Interviewer: The starting design is an 80-residue minibinder: MPRRPRIEVRVDGDTLVLTITNPEGEPQRFRVRAPREELDKLAEIFREAAREGDPGYFFEVLEELDERGNVEVEHLDPAR

Its target is a bacterial AMMECR1 domain-containing protein: MAQQEGAQAASLTEEQGKALLWLARETIARHLGMEPHGPGADIAARLLDQELRHKRGTFVTLKKHGELRGCVGCLTAIDSIVEGVKRNALHAAFDDSRFRPVEKNELAAIEVEISILTEPIPLVYGNAEELLCTLQVGIDGVIIRQGMRSATFLPQVWEQLPDPGDFLNHLCRKACLPAEAWRSGCLELFIYRVQYFAEHG

This is the structural model for those sequences.
Amino acid sequence: MAQQEGAQAASLTEEQGKALLWLARETIARHLGMEPHGPGADIAARLLDQELRHKRGTFVTLKKHGELRGCVGCLTAIDSIVEGVKRNALHAAFDDSRFRPVEKNELAAIEVEISILTEPIPLVYGNAEELLCTLQVGIDGVIIRQGMRSATFLPQVWEQLPDPGDFLNHLCRKACLPAEAWRSGCLELFIYRVQYFAEHG
Amino acid sequence: MPRRPRIEVRVDGDTLVLTITNPEGEPQRFRVRAPREELDKLAEIFREAAREGDPGYFFEVLEELDERGNVEVEHLDPAR
């Protein structure tokens, strides 16, 4: 029986998600010199869970009044989930060149969202037409890679680019590749799924 | 289209931080960890590649470093 499974669903619990959200916010607050607030026993216990020590891609997104305020993440799973969330929170708040560093007086208006990626799975396709039919619009996060040229779109990007061809064209350009590089078959593709956690929804 | 990616290089402690901004203005960041002596040499190499506008060479050097496990790729944004 040949294998044909796509990306696996993420499996963190709601309690683990809450702990990671707390961690991201606390990490930013401590960098700003604000008084630490203890996590409570439940959050402290969840941050020690073995599952959070596994290496997975993560993104931390900061929003202010519904608008993007910073967003940083890594596809290469070098850090554990816990360490990745801490690092990405700091980078999203203070080292996202598109935005000024977050200031103490705006932190209360900031909303934290964390994206945990499933382990990416290679997508095998025979030609461009097969690829277009295989991608699950609205569902798949997609990574493309050719050497060190790589990029990803999270599943939510499908809302803006619902046509798979346009989606792939934009993704290739994001990776500094020709827009139609995905047609040649020399491009590696991976799919993944995302589990989202947000402070208010 | 003649526009080329913009390449920026900085050293931050034991990490070399490289940013490529594609022609559409979307940045991608690479972090290379190495001993400080090696970082200074790498920074010079990447700054020269940036001045010459040679993105192919930039990615070739990154690929060699990545084979040694030295490179972390950081993405600044899912586009909307």
């Amino acid at each position: 029986m040949a294998q044909q499974e796509g990306a696996q669903a993420a499996s963190l619990t709601e309690e683990q998600g809450k702990a990671l959200l707390w961690l991201a916010r606390e990490t930013i607050a401590r960098h700003l010199g604000m008084e630490p607030h203890g996590p409570g026993a439940d959050i402290a216990a969840r941050l020690l869970d073995q599952e959070l020590r596994h290496k997975r891609g993560t993104f931390v997104t900061l929003k202010k009044h519904g608008e993007l305020r910073g967003c940083v993440g890594c596809l290469t799973a070098i850090d554990s989930i816990v360490e990745g969330v801490k690092r990405n929170a700091l980078h999203a708040a203070f080292d996202d060149s598109r935005f000024r560093p977050v200031e103490k007086n705006e932190l209360a208006a900031i909303e934290v969202e964390i994206s945990i990626l499933t382990e990416p799975i290679p997508l095998v396709y025979g030609n461009a037409e097969e690829l277009l039919c295989t991608l699950q619009v609205g569902i798949d996060g997609v990574i493309i890679r050719q050497g060190m040229r790589s990029a990803t779109f999270l599943p939510q990007v499908w809302e803006q680019l619902p046509d798979p061809g346009d989606f792939l064209n934009h993704l290739c350009r994001k990776a500094c590749l020709p827009a139609e590089a995905w047609r040649s078959g020399c491009l590696e593709l991976f799919i993944y799924r995302v589990q989202y956690f947000a402070e208010h929804g | 289209m003649p526009r080329r990616p913009r390449i920026e290089v900085r050293v931050d402690g034991d990490t070399l931080v490289l940013t490529i901004t594609n022609p559409e203005g979307e940045p991608q960041r690479f972090r290379v960890r190495a001993p400080r002596e090696e970082l200074d040499k790498l920074a010079e190499i990447f700054r020269e590649a940036a001045r010459e506008g040679d993105p192919g060479y930039f990615f070739e050097v990154l690929e060699e470093l990545d084979e040694r496990g030295n490179v972390e790729v950081e993405h600044l944004d899912p586009a909307r």

How do they fit together?

Designer: Every structure and outcome here is computed rather than measured. The binder's fourth strand runs along a target strand, with H75 making a backbone hydrogen bond to target G73. On the third strand, R29 and R31 form salt bridges with target D95. From the second helix, F59, L62 and D66 gather around target M148.

Interviewer: What do R31->V, F59->Y and R80->I do to the binder?

Designer: Predicted affinity is lower. Valine cannot keep R31's salt bridge or its hydrogen bond to target H91, and tyrosine adds a hydroxyl where binder F59 meets target M148, R149 and C176. R80 only grazes target Q160. The variant has no reliable pose, so the cause is uncertain.

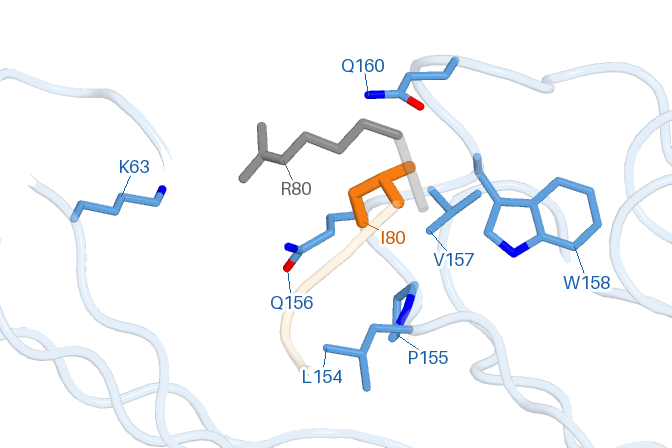
R80->I is overlaid on the baseline pose near target Q156, V157 and Q160, with the old side chain gray, the new one orange and target residues blue. Dashes in these pictures mark polar contacts in a single prediction; some don't hold up in repeat predictions, and the text doesn't count them.

Interviewer: And F59->V, E74->L and H75->D?

Designer: A large predicted loss, with no dependable placement. Valine shrinks the helix contact, leucine cannot make E74's hydrogen bond to target H91, and aspartate puts a charge where H75 rests against target F59, L75 and A151. Any of these could contribute.

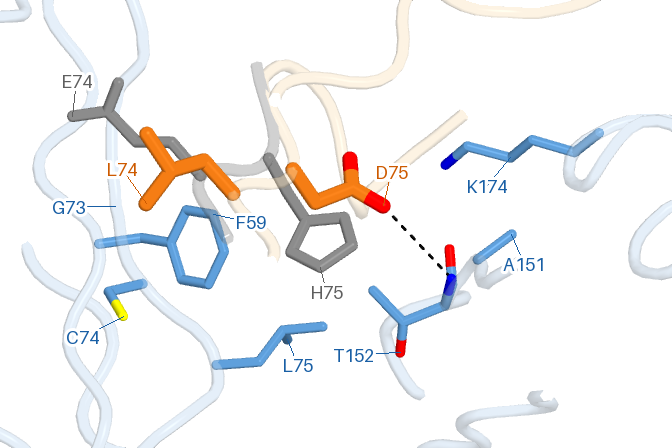
H75->D and E74->L are shown with target F59, G73, C74 and L75.

Interviewer: What about L62->T with E63->I?

Designer: The modelled interaction gets much weaker, and the pose is uncertain. Both sit on the second helix, where L62 leans on target M148 and E63 hardly reaches it. A short, polar threonine may cover that methionine poorly, and two beta-branched residues may strain the helix.

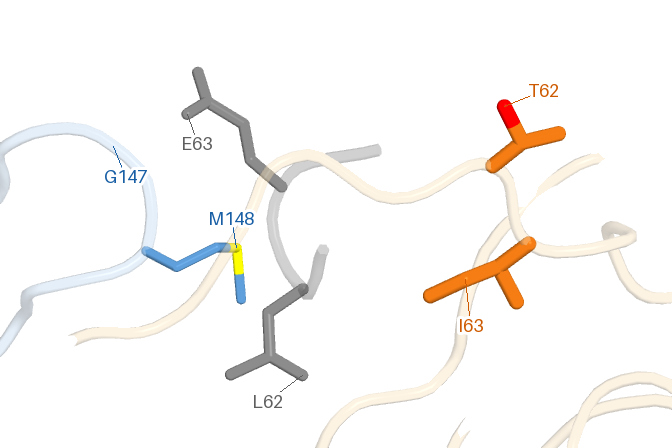
L62->T and E63->I are overlaid on the baseline pose beside target G147 and M148.

Interviewer: How do N22->D and H75->Y fare?

Designer: Predicted affinity is about the same, so the baseline stays. On the second strand, aspartate loses N22's hydrogen bond to the backbone of target R173. Tyrosine keeps H75's contacts, adding packing against target T152 and a hydrogen bond to S150. The effects may cancel, or both may be small.

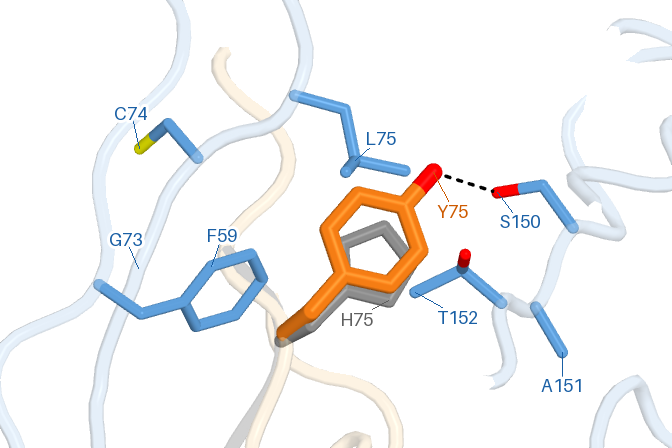
H75->Y is shown among target F59, L75, S150 and T152.

Interviewer: And N22->T, F30->M and V73->L?

Designer: Modelled binding is essentially unchanged, and none is kept. Threonine trades the bond to target R173 for packing against K174. Position 30 loses its steady contact with target M148, while the longer leucine at 73 settles against target S150. This looks like an even exchange.

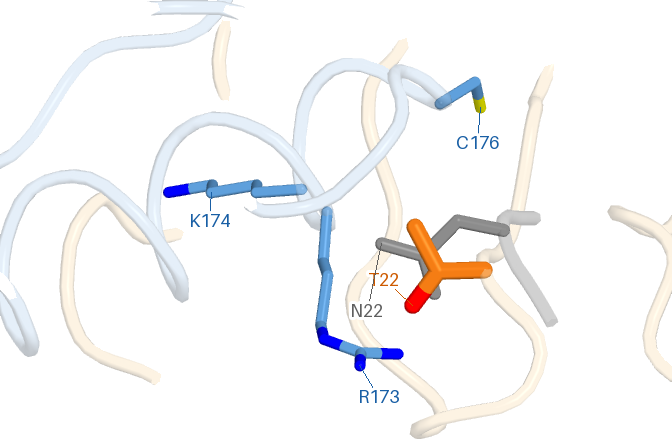
N22->T is shown with target R173, K174 and C176.

Interviewer: What happens with E63->F and A79->V?

Designer: The pair is predicted to weaken binding greatly. E63 only brushes target G147 and M148, as A79 in the tail does V157 and Q160. Both become larger and more hydrophobic, but without a trustworthy pose, the contacts don't explain the loss.

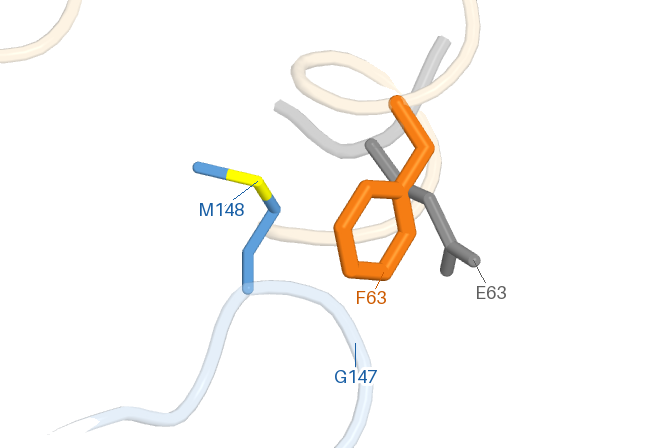
E63->F is overlaid on the baseline pose near target G147 and M148.

Interviewer: What about G56->D and D66->N?

Designer: A large predicted gain, and this variant becomes the baseline. On the second helix, G56 scarcely reaches target R149, whereas aspartate forms a salt bridge with it. N66 keeps the packing against target M148 while shedding a charge. Elsewhere, binder I20 and E26 pick up target C176 and K174. The salt bridge is a plausible cause, but neither mutation appears alone.

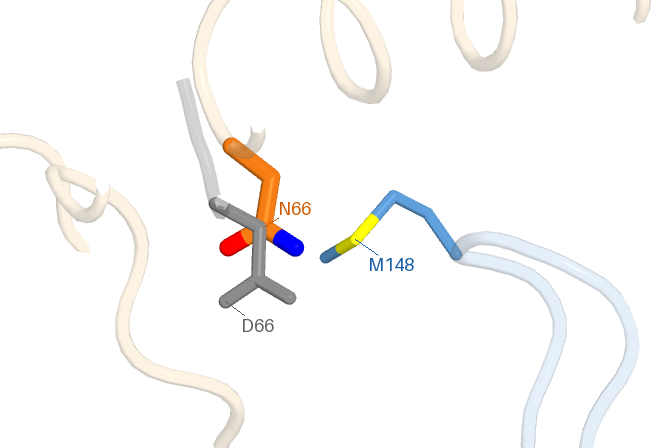
D66->N is shown beside target M148.

Interviewer: How do L39->V and E74->F compare with that baseline?

Designer: Predicted affinity is far lower. Phenylalanine lies against target V72, C74, R87 and H91, but gives up E74's salt bridge to R87 and hydrogen bond to H91. That patch seems to prefer a polar partner. Position 39, on the first helix, has no steady target contact either way, though it could affect the fold.

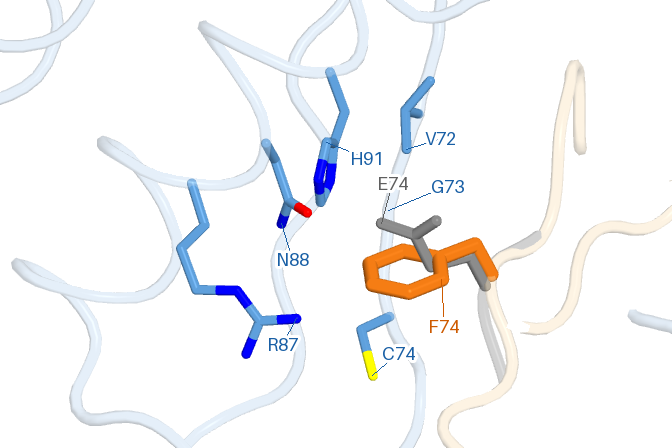
E74->F is shown with target V72, C74, R87 and H91.

Interviewer: And E24->G, P27->V and L76->M?

Designer: The modelled interaction gets weaker. Glycine removes a loop salt bridge to target R173. Valine keeps proline's contact with target R98, but methionine only skims that arginine, where L76 packs against it. Lost contacts and a more flexible backbone may both matter.

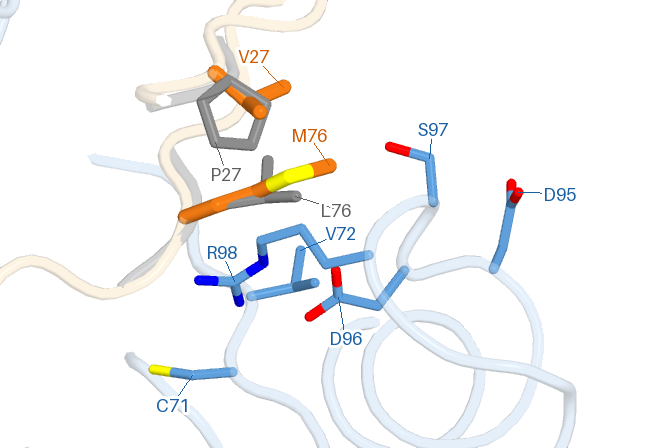
L76->M and P27->V are shown near target V72, D95 and R98.

Interviewer: What comes of R29->K, E63->F and N66->Y?

Designer: They bring a large predicted loss. Lysine keeps the salt bridge and hydrogen bond to target D95 but lacks arginine's packing there. Both new rings touch target M148, as their predecessors do, while binder V71 loses it. Crowding around the methionine is one possible reason.

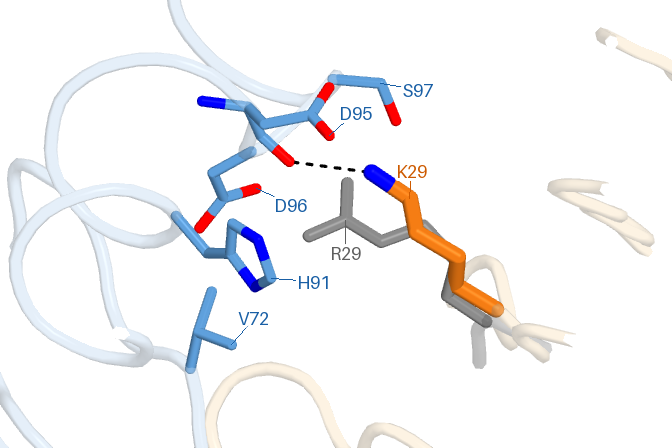
R29->K is shown with target H91, D95 and D96.

Interviewer: How about G53->A with A79->L?

Designer: Together they are predicted to weaken binding. Leucine adds target L154 to alanine's contact with Q156, while binder L76 moves from target R98 to V72. Loop position 53 makes no steady contact before or after. The contacts offer no clear explanation, though that loop may need glycine's flexibility.

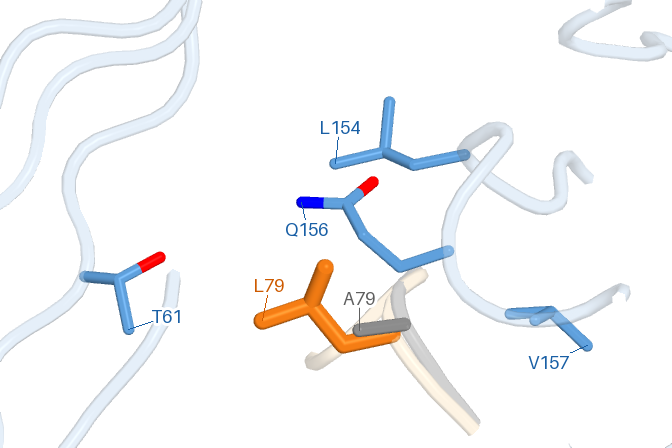
A79->L is shown near target L154, Q156 and V157.

Interviewer: And E63->L with D77->Y?

Designer: Predicted affinity drops sharply. Leucine still meets target M148, but the pose shifts. Position 77 gives up its salt bridge to target R98 and backbone pairing with C71; as tyrosine it pairs with target G73 and lies against F59, L75 and A151. Binder F30 and V71 leave target M148, and binder E72 loses its salt bridge to target R87. The rearrangement apparently costs more than it returns.

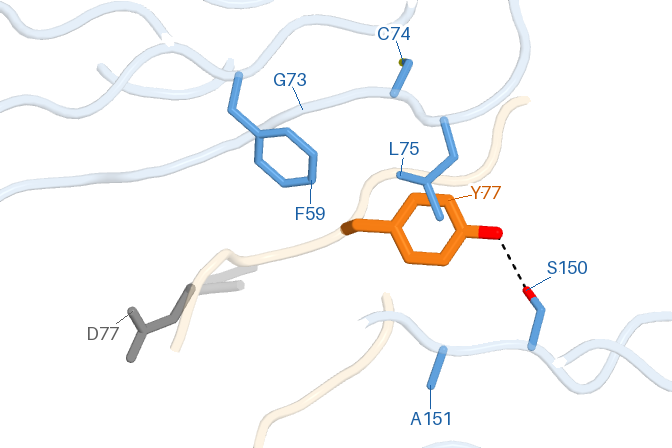
D77->Y is shown near target F59, G73 and L75, with the old binder overlaid on the new pose.

Interviewer: What do V11->R, P55->A and L76->D do?

Designer: The modelled interaction gets stronger, and all three enter the baseline. Position 76 leaves target R98 to pack against V72, form a salt bridge with R87 and hydrogen-bond to H91. The fourth strand appears to slide by two residues: D76 takes over E74's role, and H75 now pairs with the backbone of target L75. Positions 11 and 55 have little or no target contact either way, so the aspartate's polar pairing is a likely contributor, though it isn't isolated.

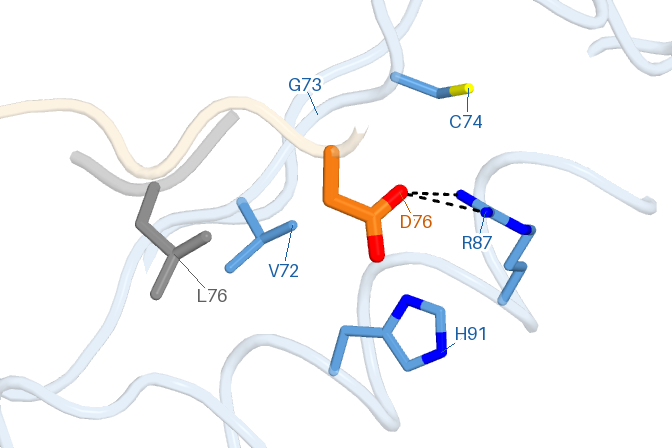
L76->D is shown with target V72, R87 and H91, with the old binder overlaid on the new pose.

Interviewer: What about R29->Q, R31->F and E74->F?

Designer: That variant is predicted to weaken binding substantially. Both arginines' salt bridges to target D95 disappear, as does E74's to target R87. Glutamine hardly engages, and the phenylalanines supply only packing around target H91. Hydrophobic contact seems a poor substitute for these charge pairs.

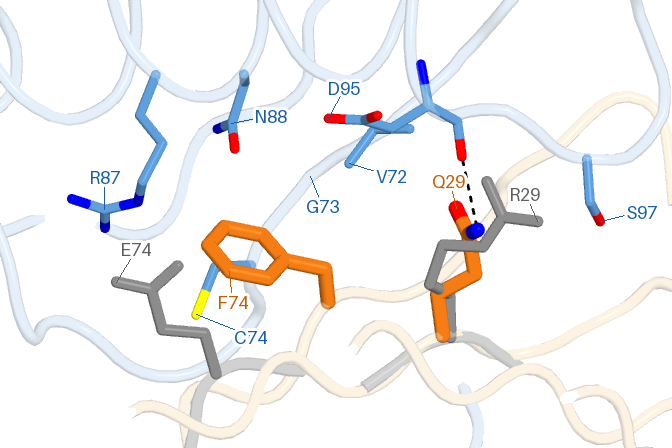
E74->F and R29->Q are shown near target V72, R87 and D95, with the old binder overlaid on the new pose.

Interviewer: And F59->H, E63->L and D77->E?

Designer: Predicted affinity is much lower, and no convincing pose emerges. Histidine is more polar than the phenylalanine lying against target M148 and C176, and leucine removes a charge beside M148. In the baseline, D77 bonds to the backbone of target G73 and T152 and forms a salt bridge with K174, so glutamate may be too long. Their separate effects are unknown.

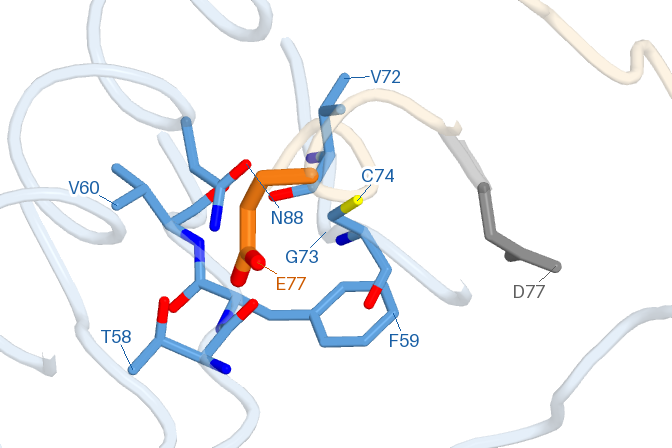
D77->E is overlaid on the baseline pose near target F59, V72 and G73.

Interviewer: Which design comes out best overall?

Designer: The one carrying G56->D, D66->N, V11->R, P55->A and L76->D. Its predicted affinity is far higher than the starting design's, and its interface is modelled with confidence: MPRRPRIEVRRDGDTLVLTITNPEGEPQRFRVRAPREELDKLAEIFREAAREGDADYFFEVLEELNERGNVEVEHDDPAR

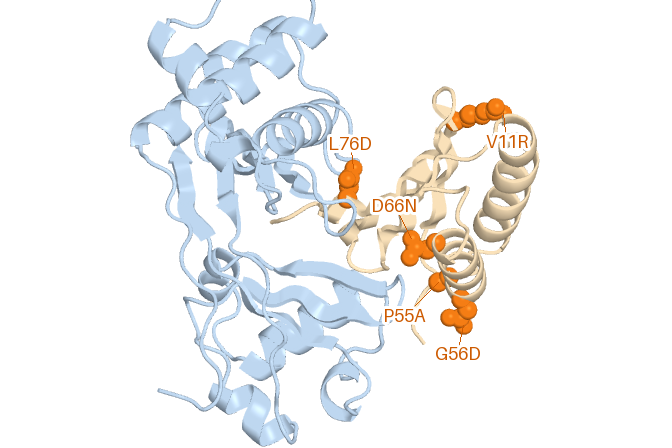
The whole final complex shows the target in pale blue and the binder in pale orange, with side chains that differ from the start as orange spheres.

Interviewer: So what does this target want from a binder?

Designer: The predictions favor a strand that pairs with the target's backbone at C71, G73 and L75, supported by matched charges. That means binder arginines at 29 and 31 for target D95, acids at 74 and 76 for the target's R87 and H91 patch, and acids at 24, 56 and 77 for target R173, R149 and K174, respectively. Around target M148, they favor hydrophobic cover from binder F30, F59 and L62, bordered by polar E63 and N66.

They disfavor variants that trade salt bridges for aromatic packing, make binder positions 59 or 62 smaller or more polar, or put a bulky hydrophobic residue at 63. Because the mutations come in groups, each of these preferences remains an inference.